# Fitting a minibinder to a polyhydroxyalkanoate synthesis regulator

The surface this binder covers is almost entirely helical: hydrophobic patches, bordered by lysines and glutamates, that run from the target's N-terminus to near its C-terminus. The target is a polyhydroxyalkanoate synthesis regulator from Desulfocapsaceae, possibly just one domain of it, and the binder is a 93-residue minibinder. Every structure and outcome here is computed, not measured.

Target sequence: MFETIKKVAFTGMGLAALTREKAEELSKDLIAKGKLTEQEGEKFVQELIVRAEESKVALKEQTEKIVSSALSKMDLAKAADLQQLKEEIEKLRREIDVLKEHIPPS

Starting binder: SPLARKVLRRGIRILRRYRRLVRAADTPQYREVYLELAFFVFLLTIIATAPSEAERAGDEFLRRAKEADYDDVDEVAQIVQDMIDELERILNR

This is the structural model for those sequences.
């Protein structure tokens, strides 16, 4: 399951790790290269942010699947411990979401 | 940043709990499950807070986890400790 975990983490965090700052940098570069107008650049940033939000939702679902798979490998006496750890992992994920929302543009 | 430090501290706290669970686990199968969850927590934390280091660290810990002897409690716990140490280095820079 380690390879699946790595794939889920990097795939799910890919667009979710995209910040407004990085999206704006990419947009500015494309505008400077003549690939986008400024209006197209603003729309591009908004679309990337929407996709990043969708990635957060998808990551939440994949996190639940990873923890559920772990629970299926353990007896009921250990399942309560894993349920508490599932809640801690969800808190971590939510704090990552807040971090992404509060990174100021450069 | 204050928010990145908060994420790092939570990841470290969860990993410390998993290290204790590894040491308390009765079977190699449970130690492997705890290391799987520790690896996931580590990856989420390092990708979010130090993305330039994440692929190298992820590949290294993937290799160690695949090669680990899960009957060896100290080895598995040390893998989790090394994950903690990596995050602590990021937190303290």
């Amino acid at each position: 399951m380690f390879e699946t975990i790595k794939k889920v983490a990097f795939t799910g965090m890919g667009l979710a790790a995209l910040t407004r700052e990085k999206a704006e940098e990419l947009s500015k570069d494309l505008i400077a290269k003549g690939k986008l107008t400024e209006q197209e650049g603003e729309k591009f940033v908004q679309e990337l942010i929407v996709r990043a939000e969708e990635s957060k939702v998808a990551l939440k679902e994949q996190t639940e699947k990873i923890v559920s798979s772990a629970l299926s490998k353990m007896d009921l006496a250990k399942a309560a411990d894993l349920q508490q750890l599932k809640e801690e992992i969800e808190k971590l994920r939510r704090e990552i979401d807040v971090l992404k929302e509060h990174i100021p543009p450069s | 940043s204050p928010l990145a430090r908060k994420v790092l501290r939570r990841g470290i706290r969860i990993l410390r709990r998993y290290r204790r669970l590894v040491r308390a686990a009765d079977t190699p199968q449970y130690r492997e499950v705890y290391l799987e969850l520790a690896f996931f927590v580590f990856l989420l934390t390092i990708i979010a807070t130090a993305p330039s280091e994440a692929e190298r660290a992820g590949d290294e810990f993937l290799r160690r986890a695949k090669e680990a002897d899960y009957d060896d409690v100290d080895e598995v716990a040390q893998i989790v400790q090394d994950m903690i140490d990596e995050l602590e280095r990021i937190l303290n820079r």

Mutations are always in the binder. Each mutant is built on the current lead, initially the starting design, and compared with it.

## The binder's tip and central helix

Binder Ser1 grazes target Leu99, and Ala4 rests against it. Does Ser1→Thr with Ala4→Ser bind more poorly? No, predicted binding is comparable, and the starting design stays. Both new residues only brush Leu99, suggesting that Ala4's packing contributes little.

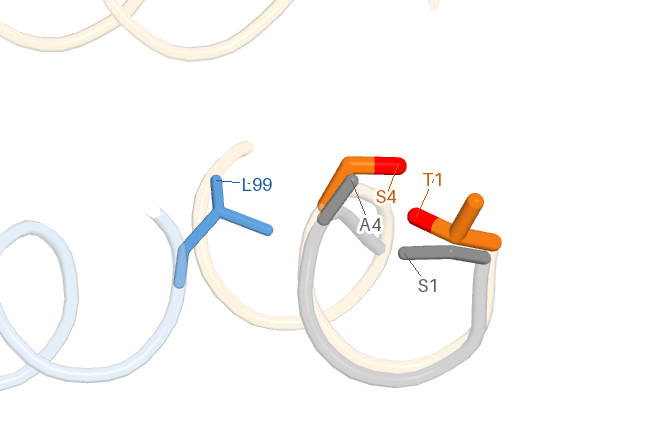
Ala4→Ser and Ser1→Thr beside target Leu99, with old side chains gray, new ones orange and target residues blue. Here and below, any dashes link polar atoms that lie close in one sampled model; the text goes by what most predictions agree on, which may be fewer bonds.

Does Ser1→Ile strengthen or weaken the complex when paired with Pro51→His, at a position with no steady target contact? Neither, in the model. Ile1 loses even the light touch on target Leu99, and His51 finds no lasting partner.

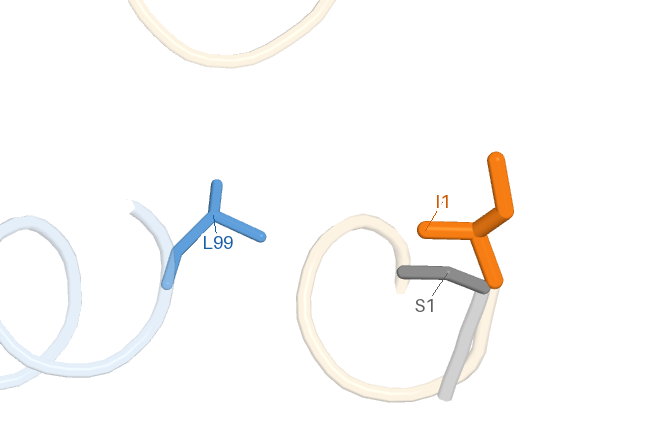
Ser1→Ile near target Leu99.

Binder Leu43 lies against target Ile5, Lys6, Ala9 and Phe10, while Ala48 meets Ile96. How should we class Leu43→Ile with Ala48→Glu? It reduces predicted affinity. Ile43 keeps only Ala9 and Phe10, and Glu48 lies among target Met13, Ile96 and Lys100. Lost packing or a charge in greasy surroundings could each be responsible.

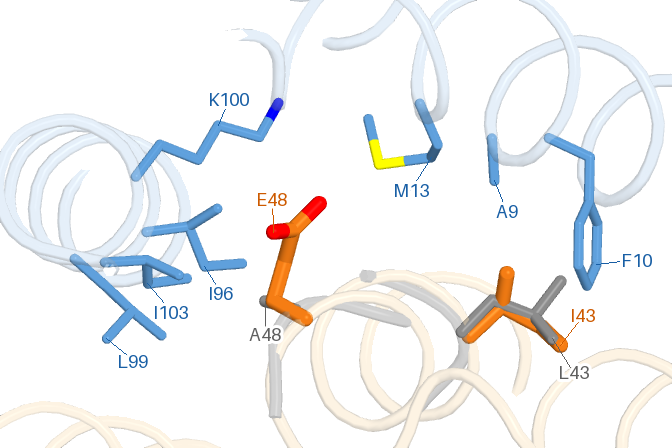
Leu43→Ile and Ala48→Glu with target Ala9, Phe10, Met13, Ile96 and Lys100.

Binder Tyr18 covers target Leu85, and Ile47 touches Ala9, Phe10 and Met13. Would Tyr18→Leu with Ile47→Leu loosen the grip? No, predicted binding is stronger, and this becomes the current lead. Both leucines keep the same partners, and binder Ile14 gains target Ile89. A better hydrophobic fit is plausible, though the contacts reveal little.

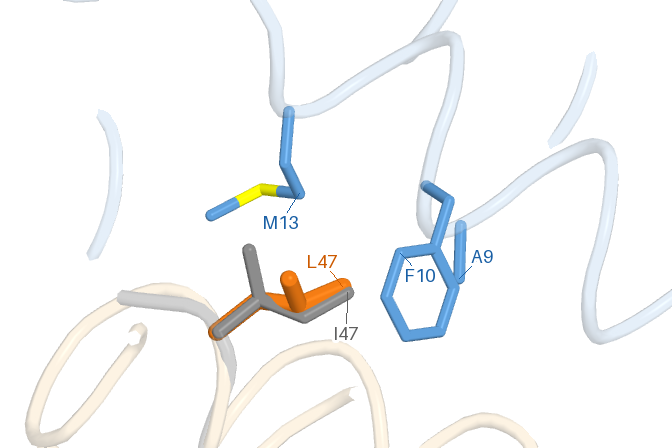
Ile47→Leu against target Ala9, Phe10 and Met13.

## Around the target's first helix

Binder Phe39 nestles against target Phe2, Ile5 and Lys6, and Tyr70 also touches Phe2. Do Phe39→Trp and Tyr70→His help or hurt? They weaken the modelled complex and are dropped. Trp39 keeps its partners, but His70 lets go of Phe2, as do binder Glu32 and Leu35. Leaving that ring less covered may be the cost.

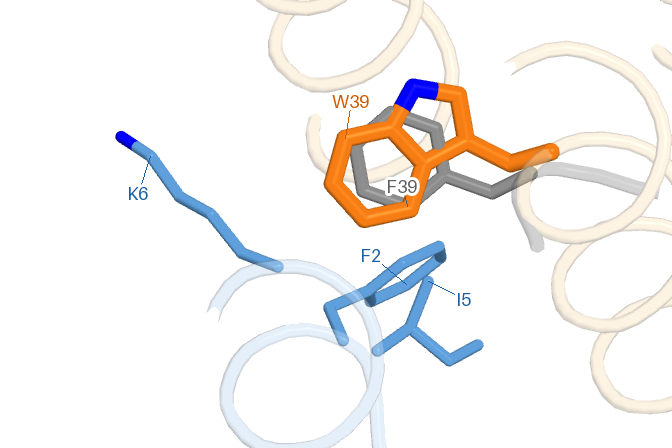
Phe39→Trp with target Phe2, Ile5 and Lys6.

Binder Leu37 touches target Ala70, and Ala54 sits against Phe10. What is the verdict on Leu37→Ser with Ala54→Leu? Predicted affinity falls sharply. The binder cannot be placed with confidence, so contacts offer no explanation. Serine may remove useful hydrophobic bulk, or leucine may crowd Phe10.

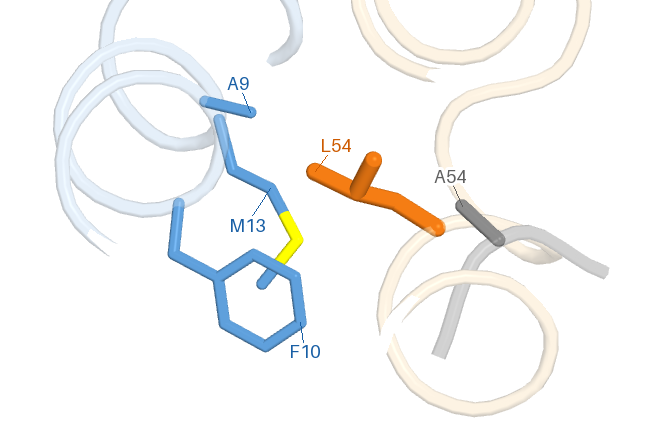
Ala54→Leu near target Ala9, Phe10 and Met13.

## Along the target's later helices

Binder Ile14 lies on target Glu88, Ile89 and Leu92, with Ala48 still on Ile96. Is Ile14→Arg with Ala48→Leu a poorer binder? Yes, predicted binding is far weaker. Arg14 forms a salt bridge to target Glu95 but leaves its old patch, while Leu48 moves to Met13, Leu99 and Ile103. The new ion pair apparently cannot offset the disturbed packing.

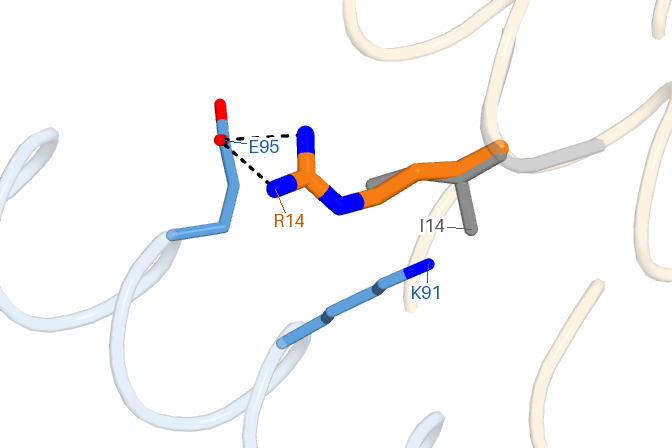
Ile14→Arg near target Lys91 and Glu95, with the old binder laid onto the new pose.

Binder Leu3 touches target Val98 and Leu99, and Val33 meets Ala70, Lys73 and Met74. Do Leu3→Pro and Val33→Thr tighten or loosen the complex? The prediction hardly moves, and the current lead stands. Pro3 rests on Leu99 and His102, while Thr33, shaped much like valine, keeps Ala70 and Met74.

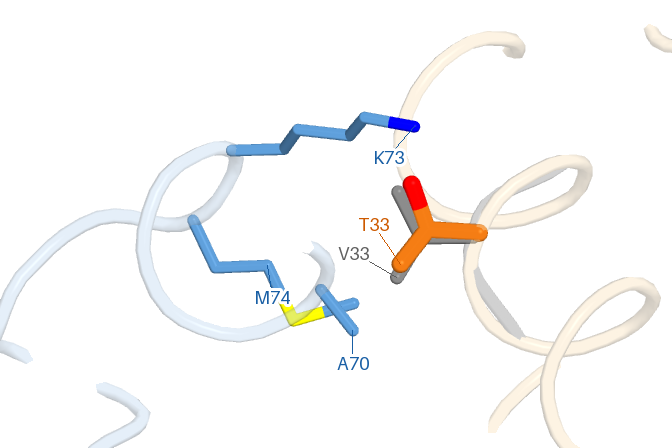
Val33→Thr beside target Ala70, Lys73 and Met74.

Binder Glu36 lies along target Met1, Phe2 and Ile5 and pairs with Lys73, while Leu37 touches Ala70. Where does Glu36→Val with Leu37→Ser fall? It greatly reduces predicted affinity. The binder shifts, Val36 retains only Ile5, and Ser37 has no steady partner. Both mutants carrying Ser37 fare badly, which casts suspicion on it without isolating it.

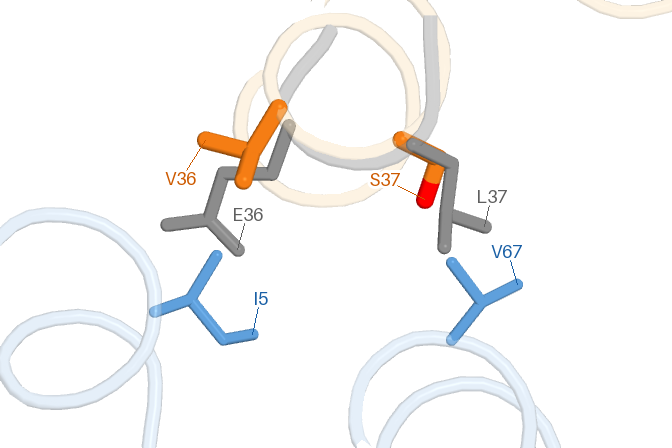
Glu36→Val and Leu37→Ser near target Ile5 and Val67, with the old binder laid onto the new pose.

Should we expect weaker binding from Phe39→Met and Ala48→Val, which replace the ring on target Phe2, Ile5 and Lys6 and the methyl on Ile96? Yes, the model ranks this mutant lower. Met39 loses Lys6, while Val48 adds target Met13, Leu99 and Lys100. Those extra neighbors may signal crowding more than a good fit.

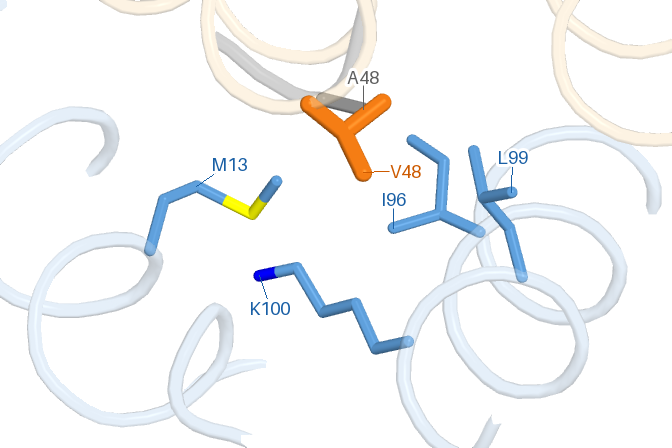
Ala48→Val among target Met13, Ile96, Leu99 and Lys100.

## The target's loop and the patches around Leu85 and Phe10

Binder Tyr30 touches target Met74 and hydrogen-bonds to the side chain and backbone of Asp75. Glu55 just grazes target Phe10. Does Tyr30→Glu with Glu55→Arg strengthen or weaken the complex? It strengthens it in the prediction, and becomes the current lead.

Glu30 keeps Met74 and forms a salt bridge to target Lys78, as does binder Asp26, while Arg55 lies against Phe10. These gains seem to outweigh the like charges now close together: Glu30 with target Asp75, and Arg55 with target Lys6.

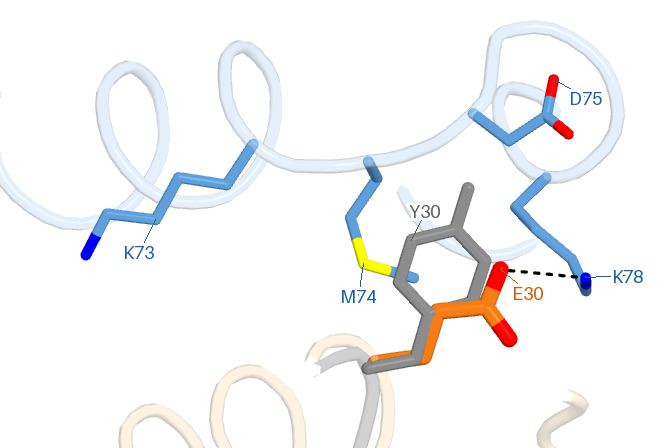
Tyr30→Glu with target Lys73, Met74, Asp75 and Lys78.

Binder Leu18 covers target Leu85, and Leu47 meets Ala9, Phe10 and Met13. How do Leu18→Ala and Leu47→Phe rate? They are neutral for predicted affinity and are not kept. Ala18 loses its contact, while Phe47 holds Phe10 and Met13. Either both positions are forgiving or the effects cancel.

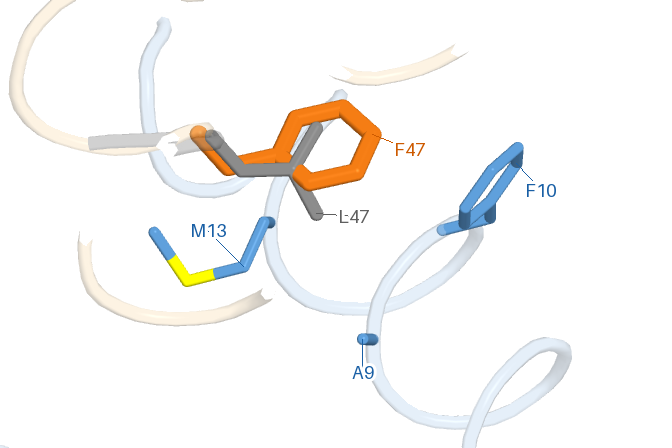
Leu47→Phe beside target Ala9, Phe10 and Met13.

Does binding suffer with Leu18→Met, again facing target Leu85, and Lys66→Arg, at a salt bridge to target Glu3? No, it is predicted to be comparable, so the current lead remains. Both replacements preserve the chemistry and the partner of the old residue.

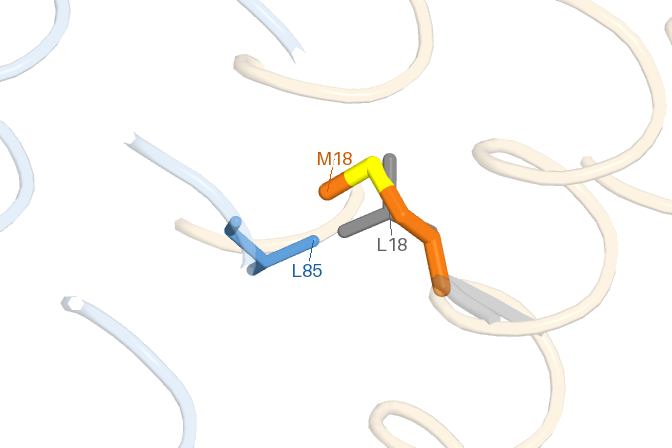
Leu18→Met against target Leu85.

Binder Val7 sits among target Glu95, Ile96 and Leu99, and Tyr34 spans Met74 and Leu85. Which way do Val7→Asn and Tyr34→Glu push the complex? Toward weaker predicted binding. Asn7 only skims the target, and Glu34 keeps just Met74. Polar groups probably suit these largely hydrophobic spots poorly.

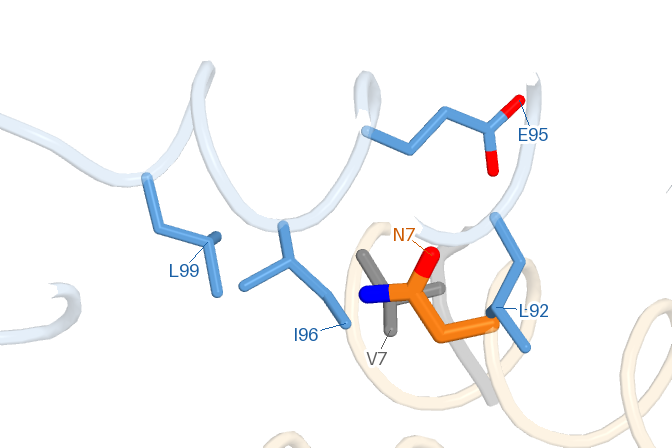
Val7→Asn near target Leu92, Glu95, Ile96 and Leu99.

## Across the central helix

Binder Glu36 still touches target Met1, Phe2, Ile5 and Lys73. Ala48 meets Ile96 and makes a backbone hydrogen bond to Lys100. How should we class Glu36→Trp with Ala48→Leu? As a large loss of predicted affinity. Trp36 touches only Phe2 and Lys6, giving up the salt bridge, and Leu48 touches Ile96 and Lys100 without the hydrogen bond. Either may be too bulky.

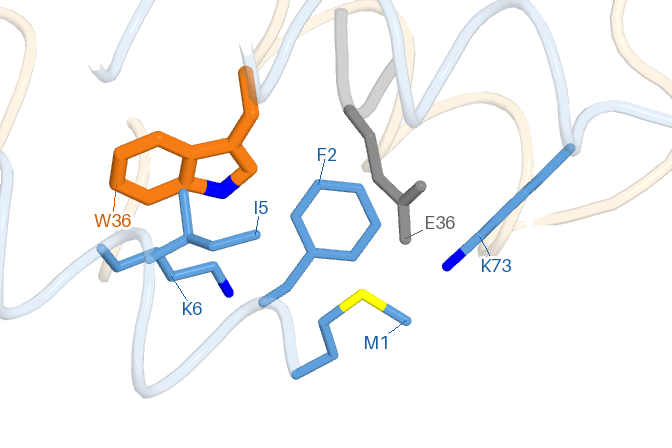
Glu36→Trp with target Met1, Phe2, Ile5, Lys6 and Lys73.

Binder Tyr34 rests on target Met74 and Leu85, and Leu37 on Ala70. Does Tyr34→Arg with Leu37→Tyr bind less well? Yes, far less well in the model. Tyr37 reaches widely, to Val67, Ala70, Met74, Leu85 and Ile89, and hydrogen-bonds to Val67's backbone. But Arg34 loses its packing and approaches target Lys78, so repulsion may contribute.

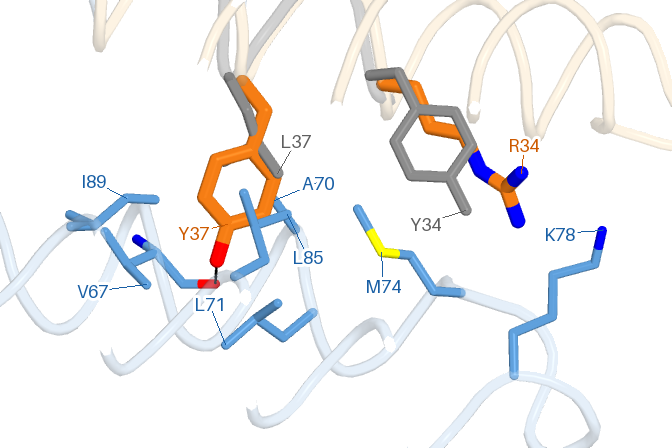
Leu37→Tyr and Tyr34→Arg among target Val67, Ala70, Met74, Lys78, Leu85 and Ile89.

Binder Leu37 reaches only target Ala70, and Thr49 has no steady partner. Do Leu37→Met and Thr49→Leu strengthen or weaken the complex? Predicted binding strengthens, giving a new current lead.

Met37 extends to target Ile66, Leu82, Leu85 and Ile89, and Leu49 finds Leu99. Binder Phe40 also gains target contacts, although Glu36 loses its bridge to Lys73. Flexible methionine may fit this hydrophobic pocket where serine is too small and tyrosine too rigid, but Leu49 could share the credit.

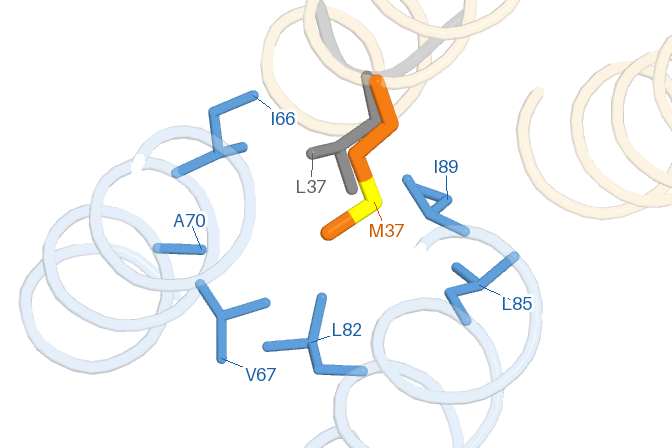
Leu37→Met with target Ile66, Val67, Ala70, Leu82, Leu85 and Ile89.

## The flanks of the interface

Binder Arg10 lies along target Lys91 and Leu92 and forms salt bridges to Glu88 and Glu95. Glu30 pairs with target Lys78. What is the verdict on Arg10→Ser with Glu30→Gln? Predicted affinity drops steeply. Ser10 manages only a hydrogen bond to Glu95, and Gln30 keeps its packing without the charge. The missing salt bridges are a likely cause, along with arginine's lost packing.

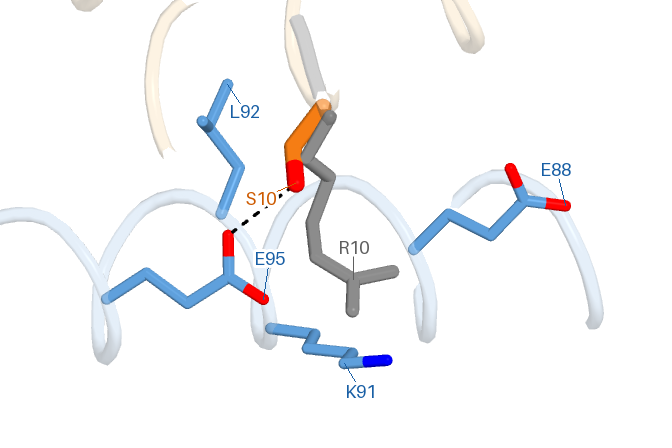
Arg10→Ser near target Glu88, Lys91, Leu92 and Glu95.

Binder Glu32 touches target Phe2, and Phe39 covers Phe2, Ile5 and Lys6. Is binding poorer with Glu32→Trp and Phe39→Asp? Yes, the predicted loss is large. Trp32 adds target Met1, but Asp39 retains only Phe2. A short, charged side chain is probably a poor substitute for the ring.

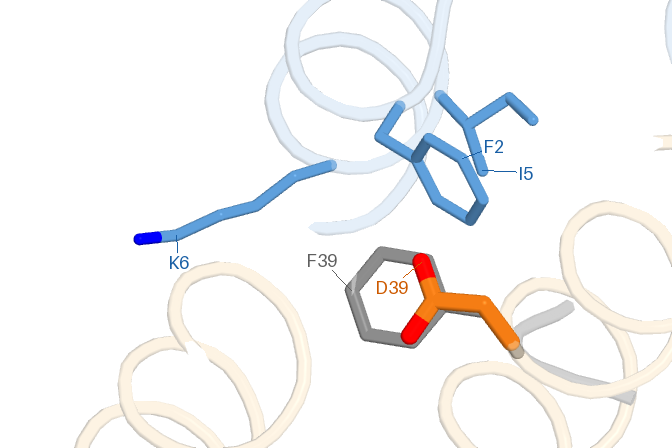
Phe39→Asp with target Phe2, Ile5 and Lys6.

## What this target wants from a binder

The best design carries Tyr18→Leu, Tyr30→Glu, Leu37→Met, Ile47→Leu, Thr49→Leu and Glu55→Arg. It is predicted to bind far better than the start, with a confidently modelled interface.

Final binder: SPLARKVLRRGIRILRRLRRLVRAADTPQEREVYLEMAFFVFLLTILALAPSEARRAGDEFLRRAKEADYDDVDEVAQIVQDMIDELERILNR

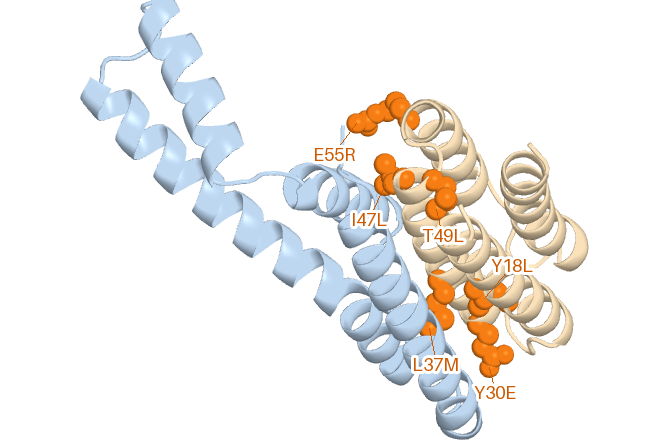
The final complex, with the target pale blue, the binder pale orange and side chains that differ from the start as orange spheres.

Because the mutations come in pairs, single-position lessons are inferences. The predictions favor a hydrophobic central helix: Phe39, Phe40, Leu43 and Leu47 against the target's first helix, Tyr34 across target Met74 and Leu85, Met37 reaching toward Ile66 and Ile89, and Leu49 on Leu99. On the binder's first helix, they favor nonpolar Val7 and Ile14.

At the edges, they favor complementary charges, with binder Arg10 between target Glu88 and Glu95, and binder Asp26 and Glu30 beside target Lys78. Binder positions 1, 3, 4, 18 and 33 appear tolerant of the changes tried.

The models argue against enlarging binder Ala48 or replacing Phe39 or Glu36, since every mutant that does so ranks lower. They also disfavor serine at 37 and charges at 14 or 34, where the target offers hydrophobic surface to cover.